Interface edits to a minibinder against HxsD

The starting design was a 67-residue, three-helix minibinder modelled against the His-Xaa-Ser system protein HxsD from Enterobacterales, whose sequence here may represent a single domain. All structures and binding effects described here were computed, not measured.

Target sequence: MNRLTLQKEQYSISVIRQSLYWMTSITEWTLTEKDTTYEVSFKDCNDDTLFQFNRLLNDYTLREQIDIKTRDIRSSIMSKVLASIDERLSQ

Starting design: MSLSEQSDEVYDEIMEMLEEDLDEEELEELKEKIHEFFDILEEAYKEQFPLTEDAIEYLRRLKREFN

Computed backbone of the complex, before any changes:
């Protein structure tokens, strides 16, 4: 049984858990948290399993970066809209 | 200028525009700047993150919220 070691510095637990969610339909897995790493084991660990997991890790990492980069713009626009609505209701 | 630097410049410009009350012309300029920001991000991410087609489509969906 192969084990993958993921650095906490590189991957958030959210990215790992979202990726593992989709792996459930392919193979059984375990996730163990260590001091500076996460360790993932797959029951049926082969090249296809590793490829799929790495693909999911990359995809969810990018989604997380997108959320970080765009969140403040979206929040600022929503605040501006809400302030405009509140001003109209107070007058 | 790198894509990361370009995106930071456009981001800063957007945030500055959002500090003011904007007329109709300025709102259209803001929308165009937001689309520019998303386009720069898409180009940068496609270059840095191969095999991330789902995340790129997610970015495109977010961009459509500013149409």
């Amino acid at each position: 049984m192969n084990r993958l070691t993921l650095q906490k510095e590189q991957y958030s637990i959210s990215v790992i858990r979202q990726s593992l969610y989709w792996m459930t339909s392919i193979t059984e897995w375990t996730l163990t948290e260590k001091d500076t790493t996460y360790e993932v084991s797959f029951k049926d660990c082969n090249d296809d399993t590793l490829f799929q997991f790495n693909r999911l890790l990359n995809d969810y990492t990018l989604r997380e970066q997108i959320d970080i980069k765009t969140r403040d713009i979206r929040s600022s626009i929503m605040s501006k809209v809400l302030a405009s609505i509140d001003e109209r209701l107070s007058q | 200028m790198s894509l990361s630097e370009q995106s930071d410049e456009v981001y800063d410009e957007i945030m500055e525009m959002l500090e003011e009350d904007l007329d109709e012309e300025e709102l259209e300029e803001l929308k165009e700047k937001i689309h520019e920001f998303f386009d720069i991000l898409e180009e940068a991410y496609k270059e840095q993150f191969p095999l991330t087609e789902d995340a790129i489509e997610y970015l495109r969906r977010l961009k459509r919220e500013f149409n």

The binder lay along a helical stretch of the target, from N58 to K80. At one end, binder Y45, F49, T52 and A55 gathered around target L62. In the middle, binder Y45, Y58 and L59 met target I66, and binder F38 rested on target T70. Farther along, binder Y11, I14, M15, F37 and F66 surrounded target I73, while binder L18 and E20 made backbone hydrogen bonds with target K80. Each mutant was built from and compared with the best design so far, called the parent.

1. E20Q left predicted affinity about the same. In the loop after binder helix 1, glutamate and glutamine both made a backbone hydrogen bond with target K80. A main-chain contact need not depend on side-chain charge, which may explain the tolerance. The starting design remained the parent.

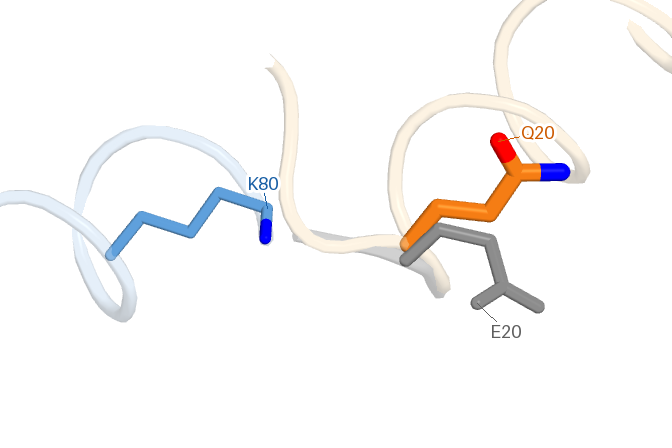
E20Q near target K80, with the old side chain in gray, the new one in orange and the target in blue. In every panel, a dashed line is a polar contact in that particular model; the discussion ignores those that don't recur across predictions.

2. With E65P, predicted affinity decreased sharply. Binder E65, in helix 3, had formed a salt bridge with target R74, and the mutant could not be placed reliably on the target. Proline removes both the charge and the backbone NH used in helical hydrogen bonding, so either loss could have contributed.

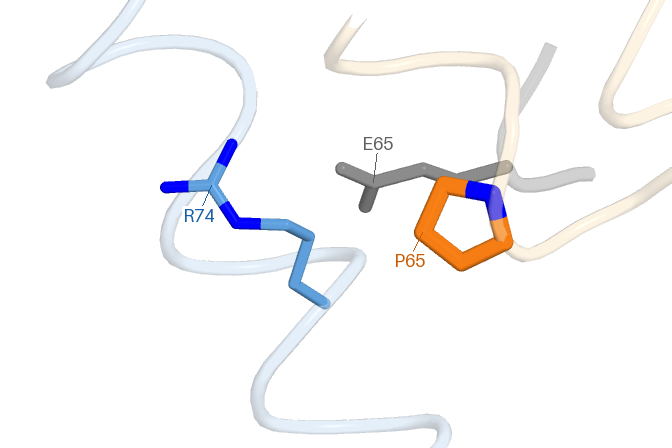
E65P shown with target R74.

3. F38H was strongly disfavored by the calculation. The phenylalanine in binder helix 2 had rested against target T70, whereas the histidine mutant had no dependable binding arrangement. A smaller, more polar ring may be a poor substitute where the binder covers threonine's methyl group, though no new contacts could be read.

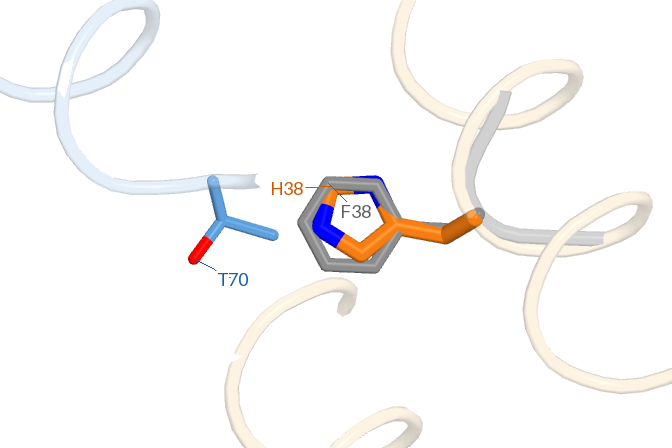
F38H laid onto the parent's pose, beside target T70.

4. T52A increased predicted affinity, and the mutant became the parent. In the loop before binder helix 3, threonine had pressed against target N58, D59 and L62; alanine only grazed them. Since contact diminished, the benefit may have come from relieving crowding or from no longer partly burying a hydroxyl group.

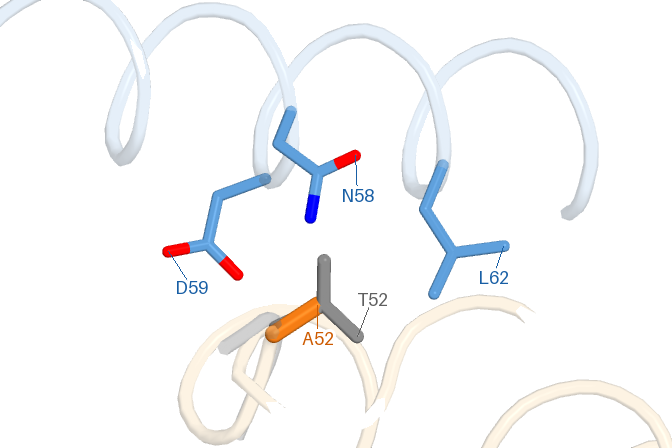
T52A with target N58, D59 and L62.

5. S4E+Y11H was favored by the calculation, and both helix 1 edits were carried forward. Binder S4 had lacked a steady partner, while E4 brushed target K69, whose charge it complements. Binder H11 kept the packing that tyrosine had made with target I73, and binder M15 gained contact with target D72. Neither edit was tested alone, so the credit could not be divided.

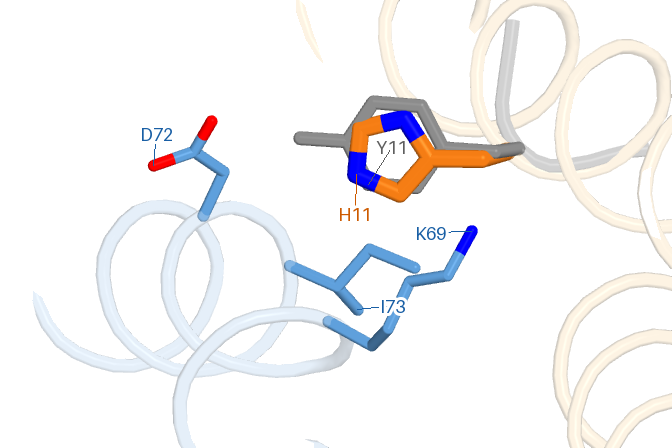
Y11H with target K69, D72 and I73.

6. Predicted affinity increased with L51G, which was added to the parent. The binder's loop leucine had only skimmed target R55, and glycine made no lasting contact. Nearby, however, binder F49 gained packing against target T61. Glycine allows backbone angles that leucine cannot easily adopt, and may have let the loop seat that ring better.

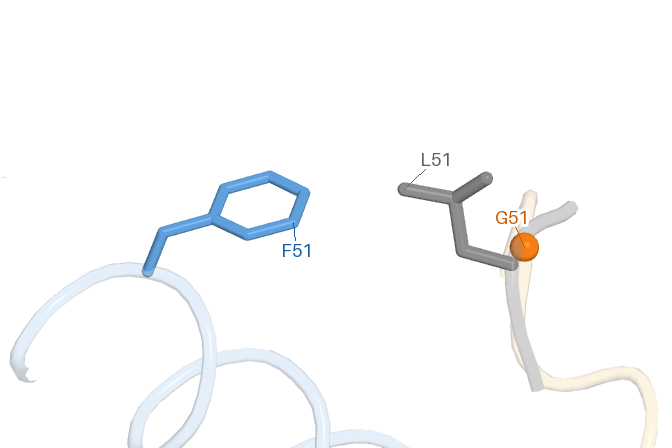
The binder edit L51G shown with target F51.

7. L41F caused a large decrease in predicted affinity. Leucine in binder helix 2 had lain against target K69; phenylalanine also reached target I66, and binder F37 gained target T70. Meanwhile, binder F49 lost target T61, and target D59 lost its backbone hydrogen bond with binder D54 and its packing with binder A55. The bulkier ring may have wedged the binder away from that end of the site.

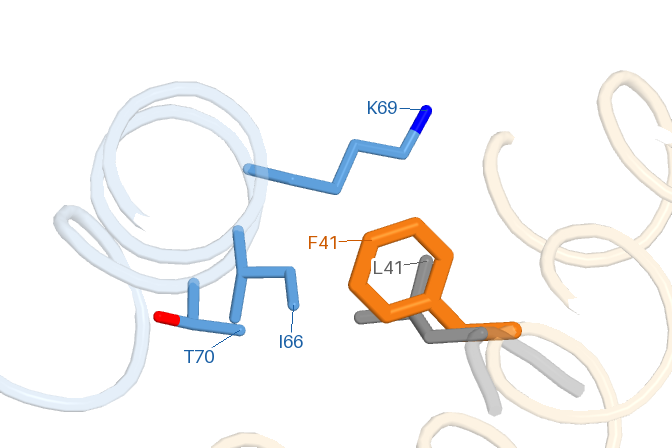
L41F among target I66, K69 and T70.

8. The calculation disfavored L18D+A52H. In binder helix 1, D18 gave up leucine's packing against target I77, kept the contacts with target K80, and added a salt bridge to that lysine and a hydrogen bond to target S76. In the binder loop, H52 met target N58 and L62 instead of D59. Binder F49 lost target T61, and binder D54 and A55 lost contacts with target D59. The new polar bonds apparently did not compensate, but either edit could have been responsible.

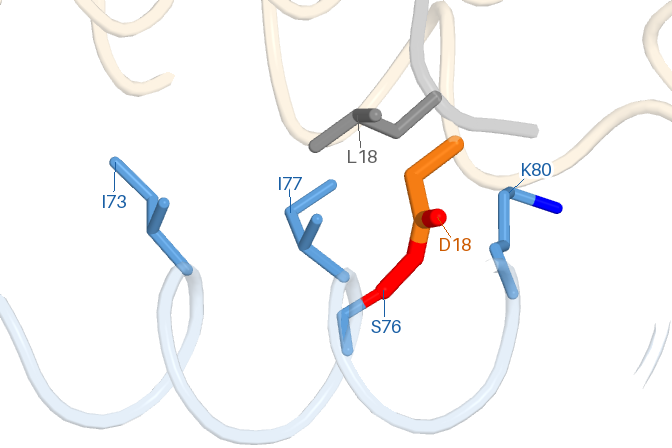
L18D with target I73, S76, I77 and K80.

9. F49Y decreased predicted affinity. The binder's loop phenylalanine had spanned target T61, L62 and Q65, while tyrosine retained only L62. Target D59 also lost its backbone hydrogen bond with binder D54 and its packing with binder A55. The added hydroxyl needs room and either water or a polar partner, which may have displaced the ring.

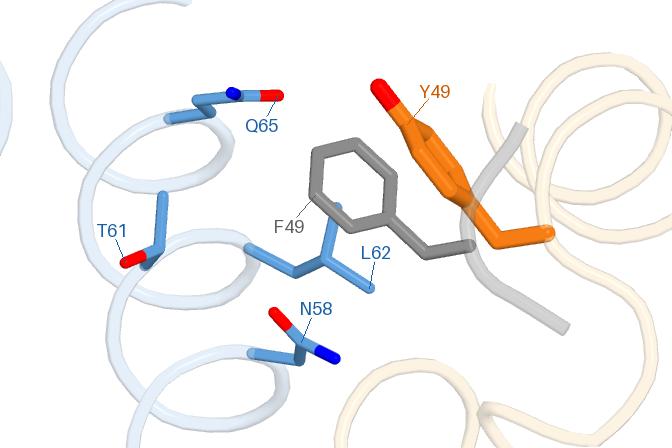
F49Y beside target N58, T61, L62 and Q65.

10. F49Y+A52V was disfavored by the calculation. Binder Y49 again held only target L62, while V52 in the same loop exchanged alanine's contact with target D59 for target N58 and L62. The backbone hydrogen bond between binder D54 and target D59 disappeared. Valine did not rescue the tyrosine edit, and its own effect remained unresolved.

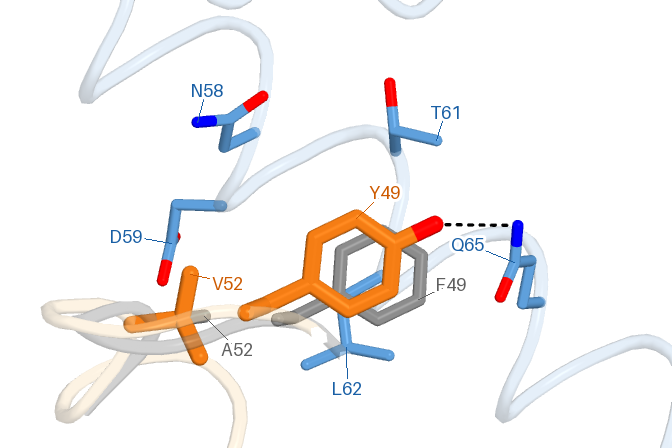
F49Y+A52V with target N58, D59, T61, L62 and Q65.

11. For L18F+P50G, predicted affinity decreased. In binder helix 1, F18 retained leucine's contacts with target I77 and K80 and extended to target I73 and S76. In the binder loop, G50 lost proline's faint contact with target N58. Binder L41 and F49 also parted from target K69 and T61, respectively. Either added bulk or a looser loop could have offset the wider packing.

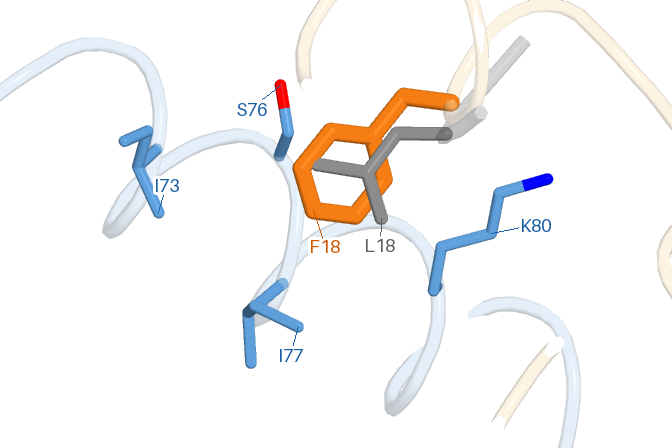
L18F with target I73, S76, I77 and K80.

12. D21E+L41R lowered predicted affinity. The binder's loop residue D21 had grazed target K80, whereas E21 had no regular partner. In helix 2, binder R41 still lay against target K69 but now placed a positive charge beside it. Binder E4 gained a salt bridge to that lysine, yet binder F49 lost target T61, and binder D54 and A55 lost contacts with target D59. Repulsion was a plausible cause, though the edits were not separated.

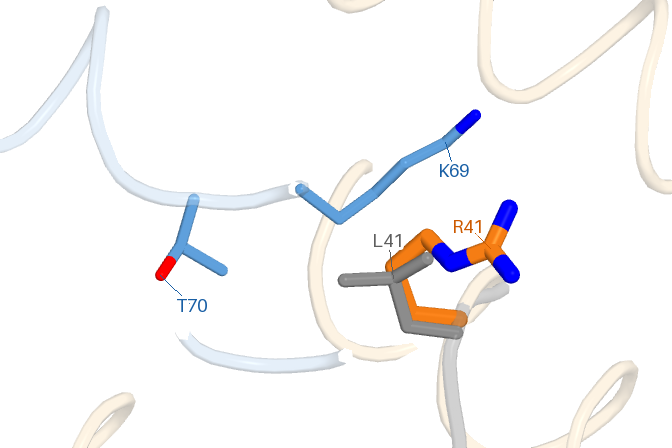
L41R near target K69 and T70.

13. Q48S was neither favored nor disfavored by the calculation, and the parent was kept. Glutamine at the end of binder helix 2 had made only glancing contact with target Q65, and serine made none that persisted. This peripheral side chain appeared to contribute little.

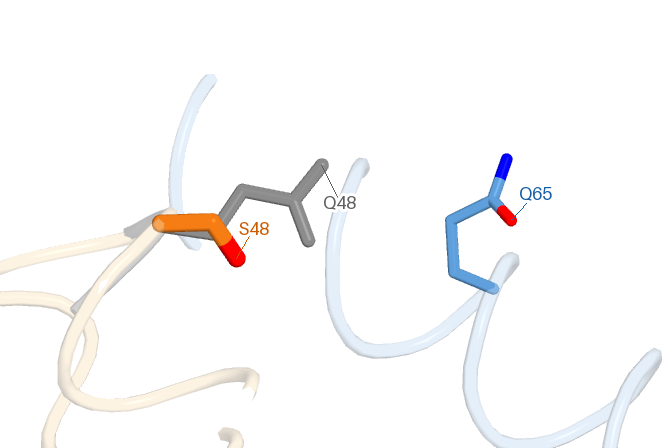
Q48S beside target Q65.

14. With E20R+F37P, predicted affinity decreased steeply. The binder's loop residue R20 only brushed target K80, losing the backbone hydrogen bond. Binder F37 had covered target K69 and I73, but P37 kept only I73. Binder E4 and I34 gained packing with target K69 and I77, respectively, while contacts with target T61 and D59 were lost. Proline within helix 2 may have distorted the bundle, although arginine near the target lysine could also have hurt.

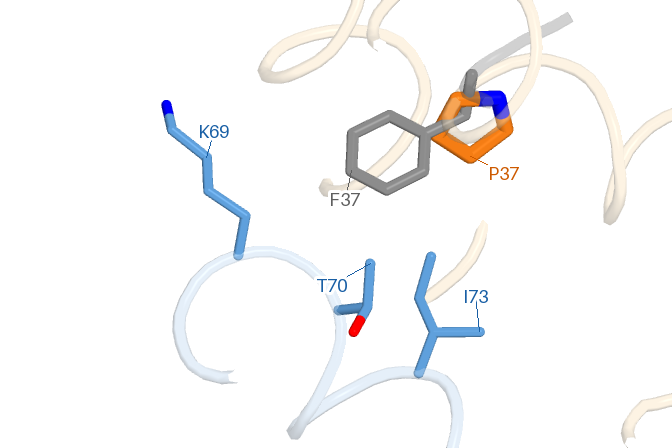
F37P with target K69, T70 and I73.

15. D54Q+A55R was heavily disfavored by the calculation. At the start of binder helix 3, both original residues had made backbone hydrogen bonds with target D59, and A55 had nestled against target D59 and L62. The mutant gave no trustworthy pose. Arginine might seem suited to a nearby aspartate, but it may not have fitted in alanine's space; this pair alone could not establish that.

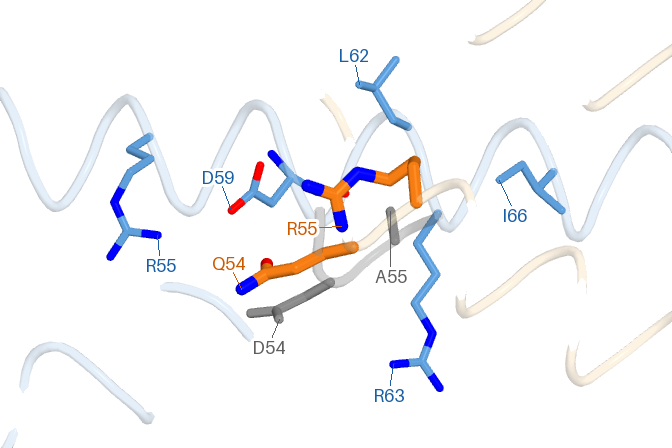
D54Q+A55R with target R55, D59, L62, R63 and I66.

16. D54Q alone left predicted affinity essentially unchanged and was not retained. Binder Q54 preserved the backbone hydrogen bond with target D59 and removed a negative charge from beside it, with no evident benefit. This pointed to A55R as the likely source of the preceding mutant's large decrease.

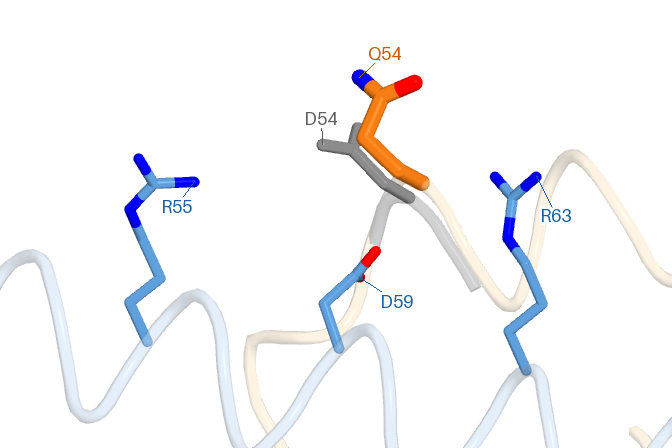
D54Q near target R55, D59 and R63.

17. Y58S+L62N greatly decreased predicted affinity. In binder helix 3, Y58 had stretched across target R63, I66 and D67 and hydrogen-bonded to D67; serine maintained none of this. Binder L62 had lightly touched target I66 and T70, while N62 hydrogen-bonded to target R74. Binder E65 regained a salt bridge with target R74, but binder D54 lost its bond to target D59. Removing the tyrosine probably mattered, though replacing leucine with a polar residue could also have weakened the binder's core.

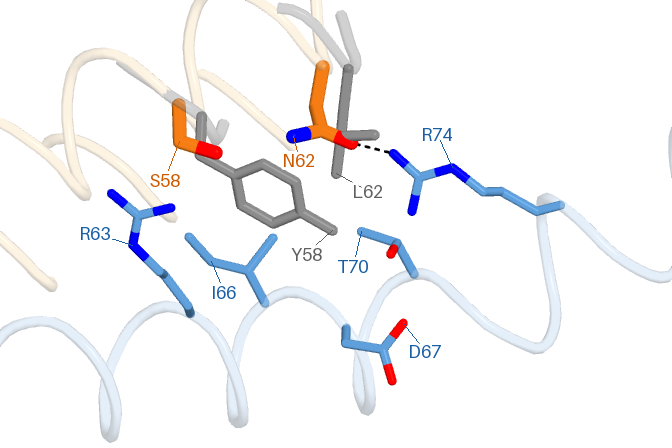
Y58S+L62N with target R63, I66, D67, T70 and R74.

18. The calculation strongly disfavored F49R. Where the binder's loop phenylalanine had sat firmly against target T61, L62 and Q65, arginine merely skimmed target N58, L62 and Q65. Binder D54 also lost its backbone hydrogen bond with target D59. As with tyrosine, a more polar side chain seemed ill suited to this leucine-centered patch, and arginine lacked the ring as well.

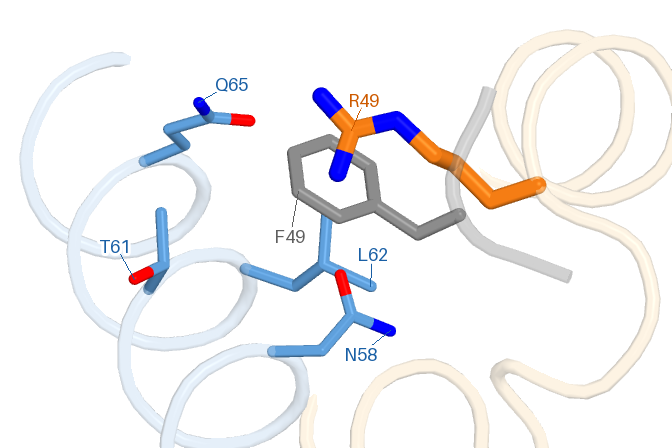
F49R beside target N58, T61, L62 and Q65.

The best design overall was mutant 6, carrying S4E+Y11H+L51G+T52A. The calculation favored it over the starting design by a large margin and modelled its interface with confidence.

Final design: MSLEEQSDEVHDEIMEMLEEDLDEEELEELKEKIHEFFDILEEAYKEQFPGAEDAIEYLRRLKREFN

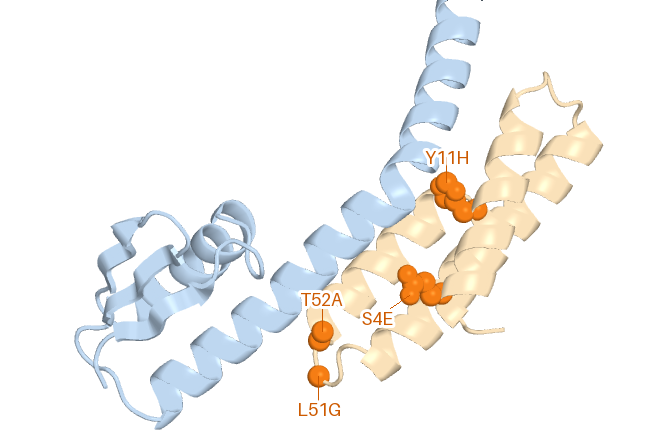
The final complex, with the target in pale blue, the binder in pale orange and the side chains that differ from the start as orange spheres.

Against this target, the predictions favor a closely fitted, largely nonpolar surface over target L62, I66, I73 and I77. Single edits gave the clearest support for phenylalanine at binder position 38, against target T70, and at position 49, against target T61, L62 and Q65. Contacts and paired edits also suggest keeping binder L18, F37 and Y58, the last supplying both a ring and a hydrogen bond to target D67. Binder E4 and H11 were favored together, near target K69 and I73.

Near target D59, the predictions favor small binder residues: glycine at 51, alanine at 52 and, by inference, alanine at 55. Binder positions 20 and 54 hold the ends of the site through backbone hydrogen bonds, and each tolerated glutamine. Leucine is preferred at binder position 41, where aromatic bulk, and possibly positive charge beside target K69, should be avoided. The predictions also argue against proline within the binder's helices, more polar replacements for binder F38 or F49, and new local contacts that come at the expense of the fit around target D59 and T61.